User: The target is ferrous iron transport protein A from Gemmataceae.

Target sequence: MVLPLDMLQAGEWGEVAEIAGQSPLLQRLAEMGLRTGCRIRMVQPGTPCLLDLGGCKLCLRADDCSHIYVRVVSPCNR

Starting nanobody, numbered sequentially along the chain: QVQLVESGGGLVQAGGSLRLSCAVSGRISSRYFLGWFRQAPGKEREFVATILWAIDSALYADSVKGRFTISRDTAKNMVFLQMNSLKIEDTALYYCAVIKATSYRGLTDSRSVAYWGQGTQVTVSS

Backbone model:
Amino acid sequence: MVLPLDMLQAGEWGEVAEIAGQSPLLQRLAEMGLRTGCRIRMVQPGTPCLLDLGGCKLCLRADDCSHIYVRVVSPCNR
Amino acid sequence: QVQLVESGGGLVQAGGSLRLSCAVSGRISSRYFLGWFRQAPGKEREFVATILWAIDSALYADSVKGRFTISRDTAKNMVFLQMNSLKIEDTALYYCAVIKATSYRGLTDSRSVAYWGQGTQVTVSS
Repeated sequence: MVLPLDMLQAGEWGEVAEIAGQSPLLQRLAEMGLRTGCRIRMVQPGTPCLLDLGGCKLCLRADDCSHIYVRVVSPCNR
Repeated sequence: QVQLVESGGGLVQAGGSLRLSCAVSGRISSRYFLGWFRQAPGKEREFVATILWAIDSALYADSVKGRFTISRDTAKNMVFLQMNSLKIEDTALYYCAVIKATSYRGLTDSRSVAYWGQGTQVTVSS
């Protein structure tokens, strides 16, 4: 299942499925390796979100988070 | 404000099919989920299915997986529920819903619903 990135809880991993939209920050993150198939971890949800991309901690605002869609890598279902 | 109007309910024999429609009046954020809940008499509303408005990504209750399919038409502002292989226990009032959840686990909780439709009755007979 694909979700907006900001719906991950702390410690959850997501695999980027789609990036829908453009901003200077999203373009810079693409140059740093943010693309379809990469794994990203939610460190601290909120506005803004604290994320881990390849060992680098990143702080993203809600506008940027809402354009990144991920698959939950380790879903916790009942 | 968002208004939801369901249609397509009715009486159908077990094993049959129905397609529910939900017309959405108003603007829907790309990050919202739209979905269906149902309520049988004397029971609480239960989650049936939801779909992310921006991307064709759906989640189903275990009781309907493989039988029901949710879809949306963003150009027409509509959500659909195709119900196949209907069972008597599927008899309920089906509500269209806009779900405003902050986490994945909130998507199946009726308390995360921001807007409800009035419901459309589905009755399955044997």

Expert: All structures and mutation effects here are computed predictions, not measurements.

User: What happens with S57N, S103G and L107E?

Expert: Binder S57 hydrogen-bonds to the backbone of target V2, while S103 rests against target Q9, and L107 against target M1 and M7. The mutant ranks lower and has no reliable pose. A charge beside the methionines may be unfavorable, but the mutations cannot be separated.

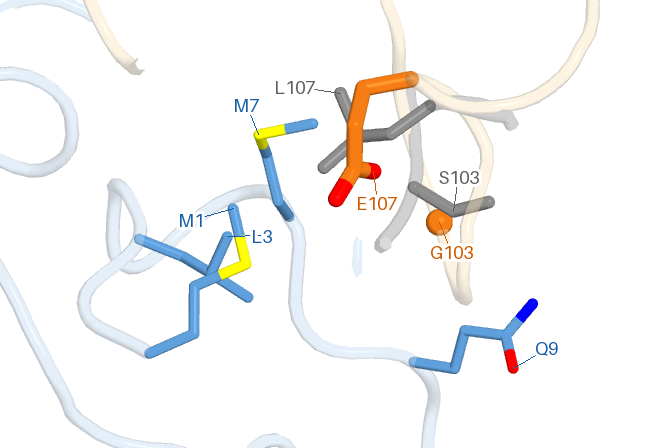
S103G and L107E overlaid on the reference pose near target M1, L3, M7 and Q9, with old side chains gray, new ones orange and target residues blue. These views use one predicted model apiece and draw its polar contacts as dashes; the text goes by what most predictions agree on, which may be fewer bonds.

User: And I55R with S57W?

Expert: I55 lies against target E18 and Y69, and S57 holds the V2 backbone. Predicted affinity decreases, with no dependable placement of the binder. Tryptophan may be too bulky to replace that serine, though the arginine could also be responsible.

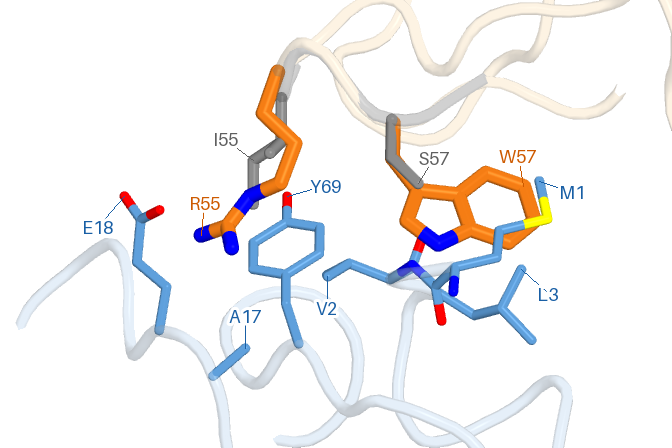
I55R and S57W overlaid on the reference pose near target V2, E18 and Y69.

User: What does L52F do?

Expert: L52, in CDR2, meets target P4 and Y69. The ranking is essentially unchanged, so the starting design remains the reference. Phenylalanine touches the same residues, suggesting that either hydrophobic side chain fits.

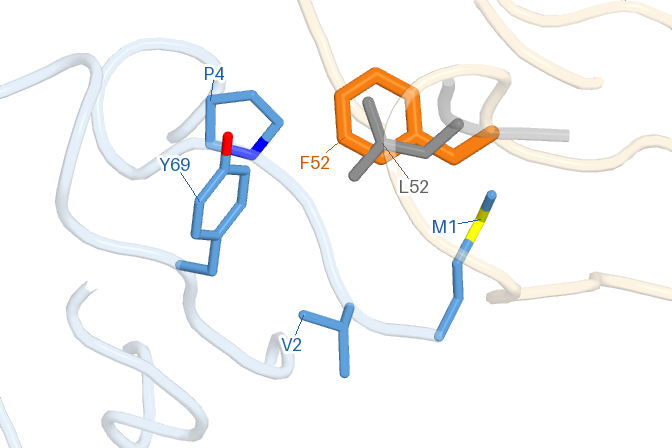
L52F beside target M1, V2, P4 and Y69.

User: How about F33V, L59Y and Y104L?

Expert: All sit at the target's N-terminus: F33 covers M1, L3, P4 and M7, L59 touches M1, and Y104 touches M1 and L3. This mutant ranks lower, and its pose is uncertain. Smaller side chains at 33 and 104 may leave that hydrophobic patch poorly covered.

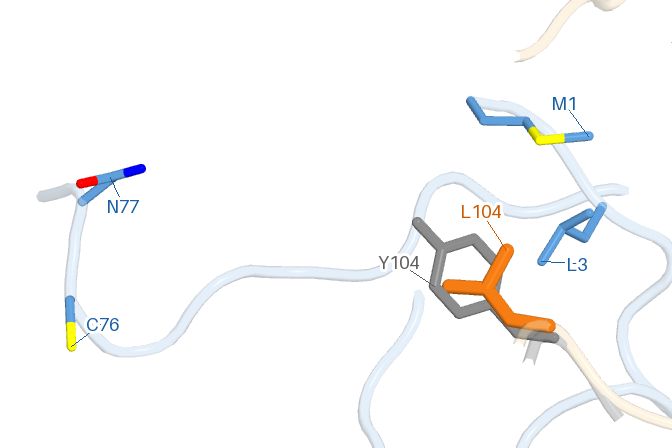
Y104L near target M1, L3, C76 and N77.

User: What about T102R?

Expert: T102, in CDR3, only grazes target D6 and M7. Predicted affinity holds steady, and the mutation is not kept. Arginine stays just as peripheral, forming no salt bridge with D6.

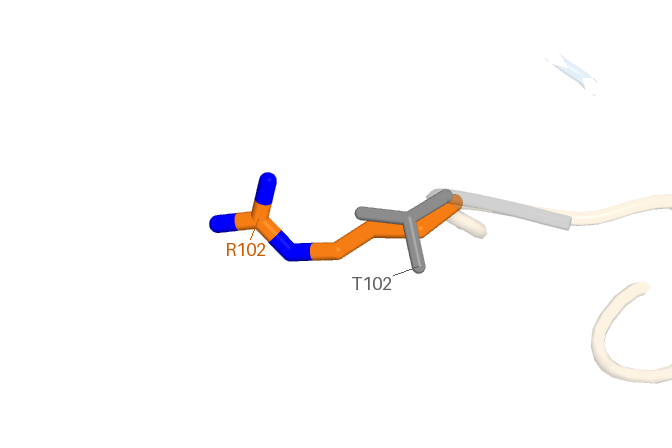
T102R, with no target residue close enough to draw.

User: And S103W?

Expert: S103 lies against target Q9. With tryptophan, predicted affinity increases, and this becomes the reference. W103 keeps Q9 and hydrogen-bonds to target E12, while binder Y104 now reaches target L8. The large ring probably extends the interface and helps seat the loop.

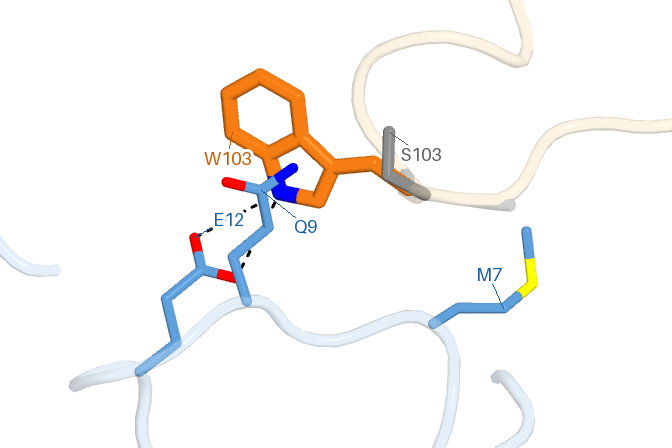
S103W beside target M7, Q9 and E12.

User: What comes of R31K with Y104I?

Expert: R31 forms a salt bridge with target D6 and touches S66. Y104 now contacts target L3, L8, E12 and V72, hydrogen-bonding to E12 and, backbone to backbone, to M7. The pair ranks lower and yields no trustworthy pose. Lysine keeps the charge but has less reach, and isoleucine lacks both ring and hydroxyl; either could matter.

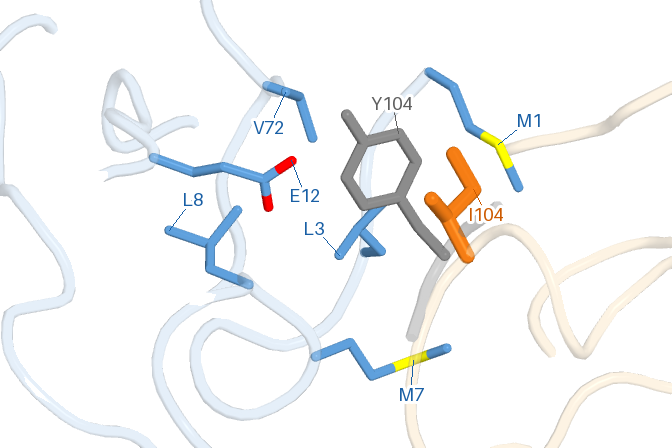
Y104I among target L3, M7, L8, E12 and V72.

User: How do I55L, T102R and Y104W fare?

Expert: I55 meets target E18 and Y69, T102 skims D6 and M7, and Y104 sits between L3, L8, E12 and V72. The mutant ranks higher, and all three mutations enter the reference. L55 adds target V2, while R102 stays marginal. W104 lies against target L3, M7 and V72 and retains the hydrogen bonds. Its larger ring may fill the site better, but its contribution is not isolated.

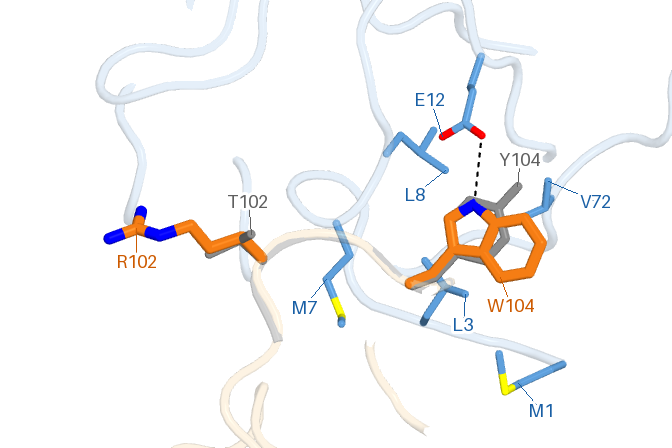
Y104W and T102R, with target L3, M7, L8, E12 and V72.

User: What about R31I and A101S?

Expert: R31 pairs with target D6, and A101 hardly reaches target M7. Predicted affinity decreases. I31 settles against target P4, S66 and H67, while S101 remains at the fringe. The new packing probably fails to make up for the lost salt bridge.

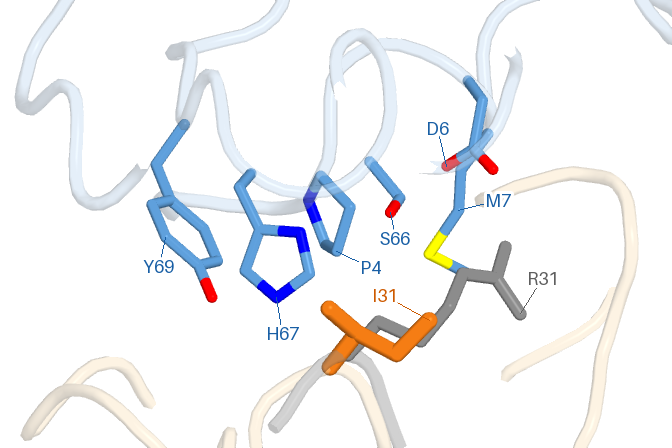
R31I near target P4, D6, S66 and H67.

User: And W103S with W104Y?

Expert: W103 touches target Q9, W104 touches L3, M7 and V72, and both hydrogen-bond to E12. Restoring the original residues ranks lower. S103 keeps only Q9, and Y104 still bonds to E12 but loses its hold on M7. Although binder F33 picks up target M1, the tryptophans appear to be the better pair.

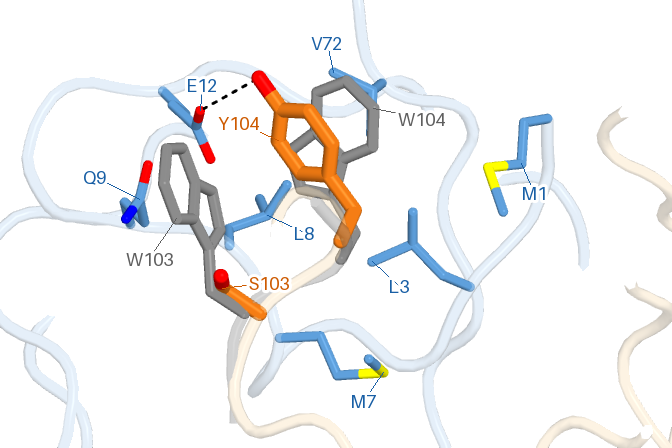
W104Y and W103S near target M7, Q9, E12 and V72.

User: What happens with L52F and D56G?

Expert: L52 contacts target P4 and Y69, while D56 has no lasting target contact. Predicted affinity increases, and both mutations join the reference. F52 also reaches target L3, and G56 stays out of contact. Elsewhere, F33 gains target M1, and W103 gains M7 and L8 but drops its E12 bond. Binder A54 leaves Y69, and L107 leaves M1. Since L52F alone was neutral earlier, glycine may let CDR2 adjust, or the intervening mutations may favor the ring.

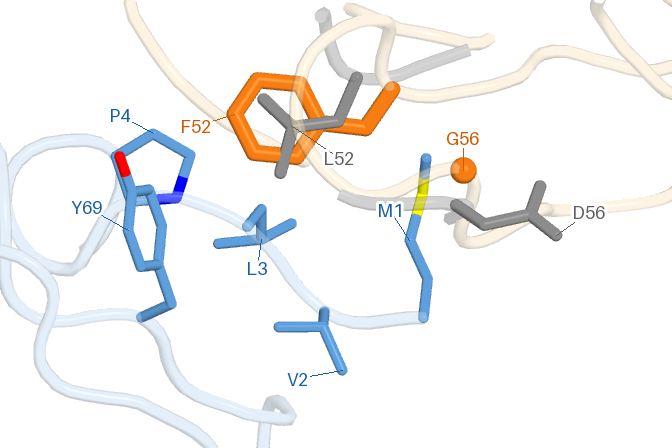
L52F and D56G, with target V2, L3, P4 and Y69.

User: How about F52D, L59I and L107M?

Expert: F52 lies on target L3, P4 and Y69, L59 on M1, and L107 on M7. The mutant ranks far lower, with no convincing pose. A carboxylate against that nonpolar surface is the likeliest cause, as the other changes are conservative.

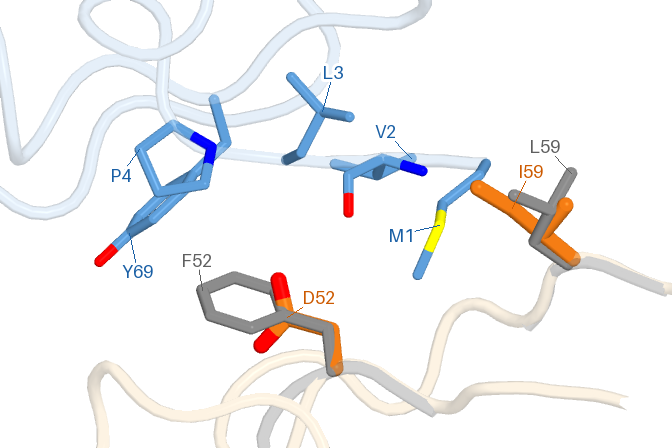
F52D and L59I overlaid on the reference pose near target M1, L3, P4 and Y69.

User: What does A101R do?

Expert: A101 only brushes target M7. Predicted affinity decreases sharply. Arginine makes no more contact, yet binder R31, F52 and W103 lose their packing on target P4, L3 and M7, respectively. The long, charged side chain may disturb the loops indirectly.

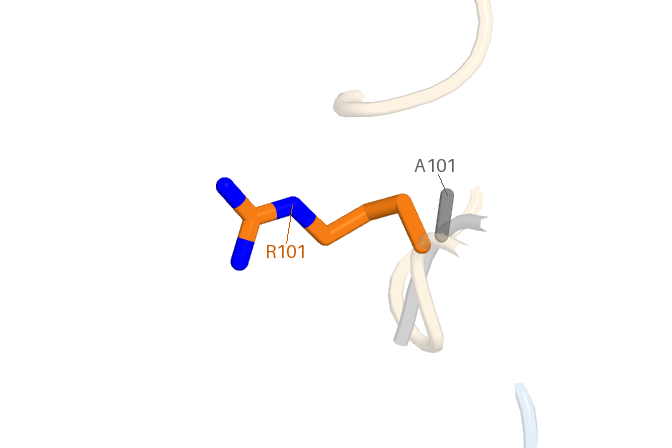
A101R, with no target residue near enough to show.

User: And F52L, W104Y and A114K?

Expert: F52 covers target L3, P4 and Y69, and W104 spans L3, M7, L8, E12 and V72. A114 makes no consistent contact. This combination ranks far lower. L52 loses L3, and Y104 touches M1 but gives up L8, E12 and its packing on M7, keeping the backbone bond. Smaller side chains plausibly loosen the fit, though K114, still out of contact, could act indirectly.

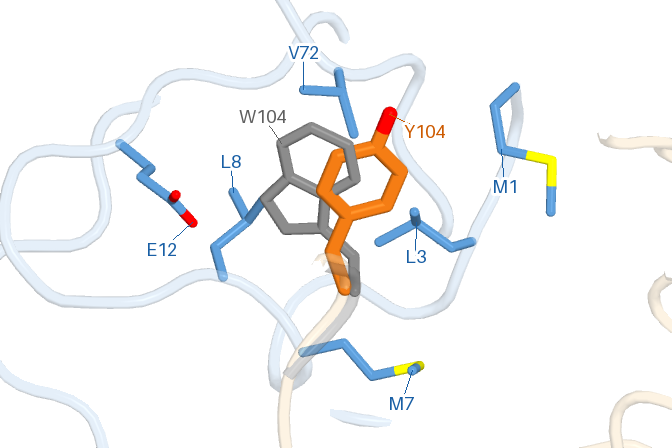
W104Y among target M1, L3, M7, L8, E12 and V72.

User: What about S57E?

Expert: S57 touches target M1 and V2 and hydrogen-bonds to the V2 backbone. Predicted affinity decreases. Glutamate still touches V2 but loses both M1 and the hydrogen bond, suggesting that a short hydroxyl side chain suits this spot.

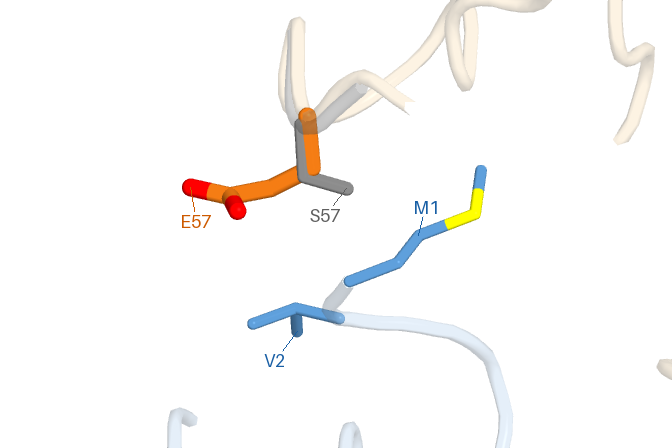
S57E beside target M1 and V2.

User: And L34M?

Expert: L34, in CDR1, has no persistent target contact. The mutant ranks about level, and the reference stays. Methionine makes no steady contact either, which probably explains the indifference.

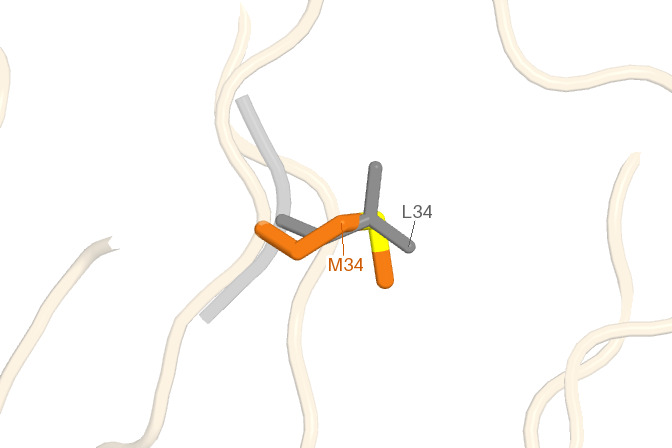
L34M, with no target residue within drawing range.

User: Which design is best overall?

Expert: The reference carrying L52F, I55L, D56G, T102R, S103W and Y104W ranks far higher than the start, with a moderately confident predicted interface.

Its sequence: QVQLVESGGGLVQAGGSLRLSCAVSGRISSRYFLGWFRQAPGKEREFVATIFWALGSALYADSVKGRFTISRDTAKNMVFLQMNSLKIEDTALYYCAVIKARWWRGLTDSRSVAYWGQGTQVTVSS

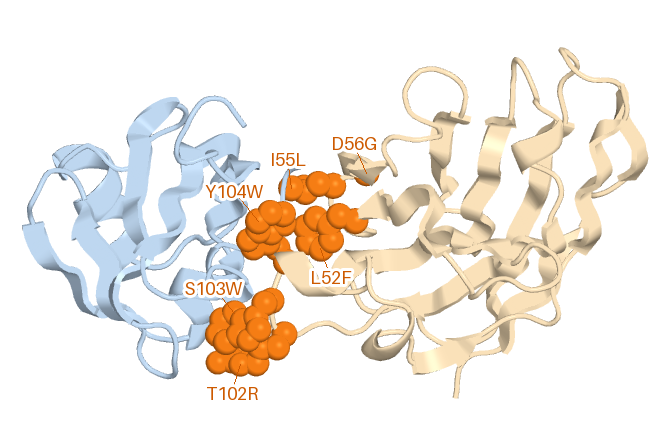
The final complex, with the target pale blue, the binder pale orange and mutated side chains as orange spheres.

User: What does this target want from a binder?

Expert: The predictions favor broad hydrophobic coverage of target M1, L3, P4, M7, L8, Y69 and V72. Binder F33, F52, W103 and W104 supply aromatic rings, flanked by leucines at 55, 59 and 107. The clearest single gain comes from tryptophan at 103; the other retained mutations arrive in groups.

The favored polar anchors are binder R31 pairing with target D6, S57 bonding to the V2 backbone, and W104 bonding to E12 and the M7 backbone. Binder R105 also forms a salt bridge with E12, though it is never varied.

Avoid glutamate at binder position 57 and arginine at 101. With less certainty, because those mutations come in combinations, the predictions also disfavor replacing R31, shrinking the aromatic residues, and putting acidic side chains at 52 or 107.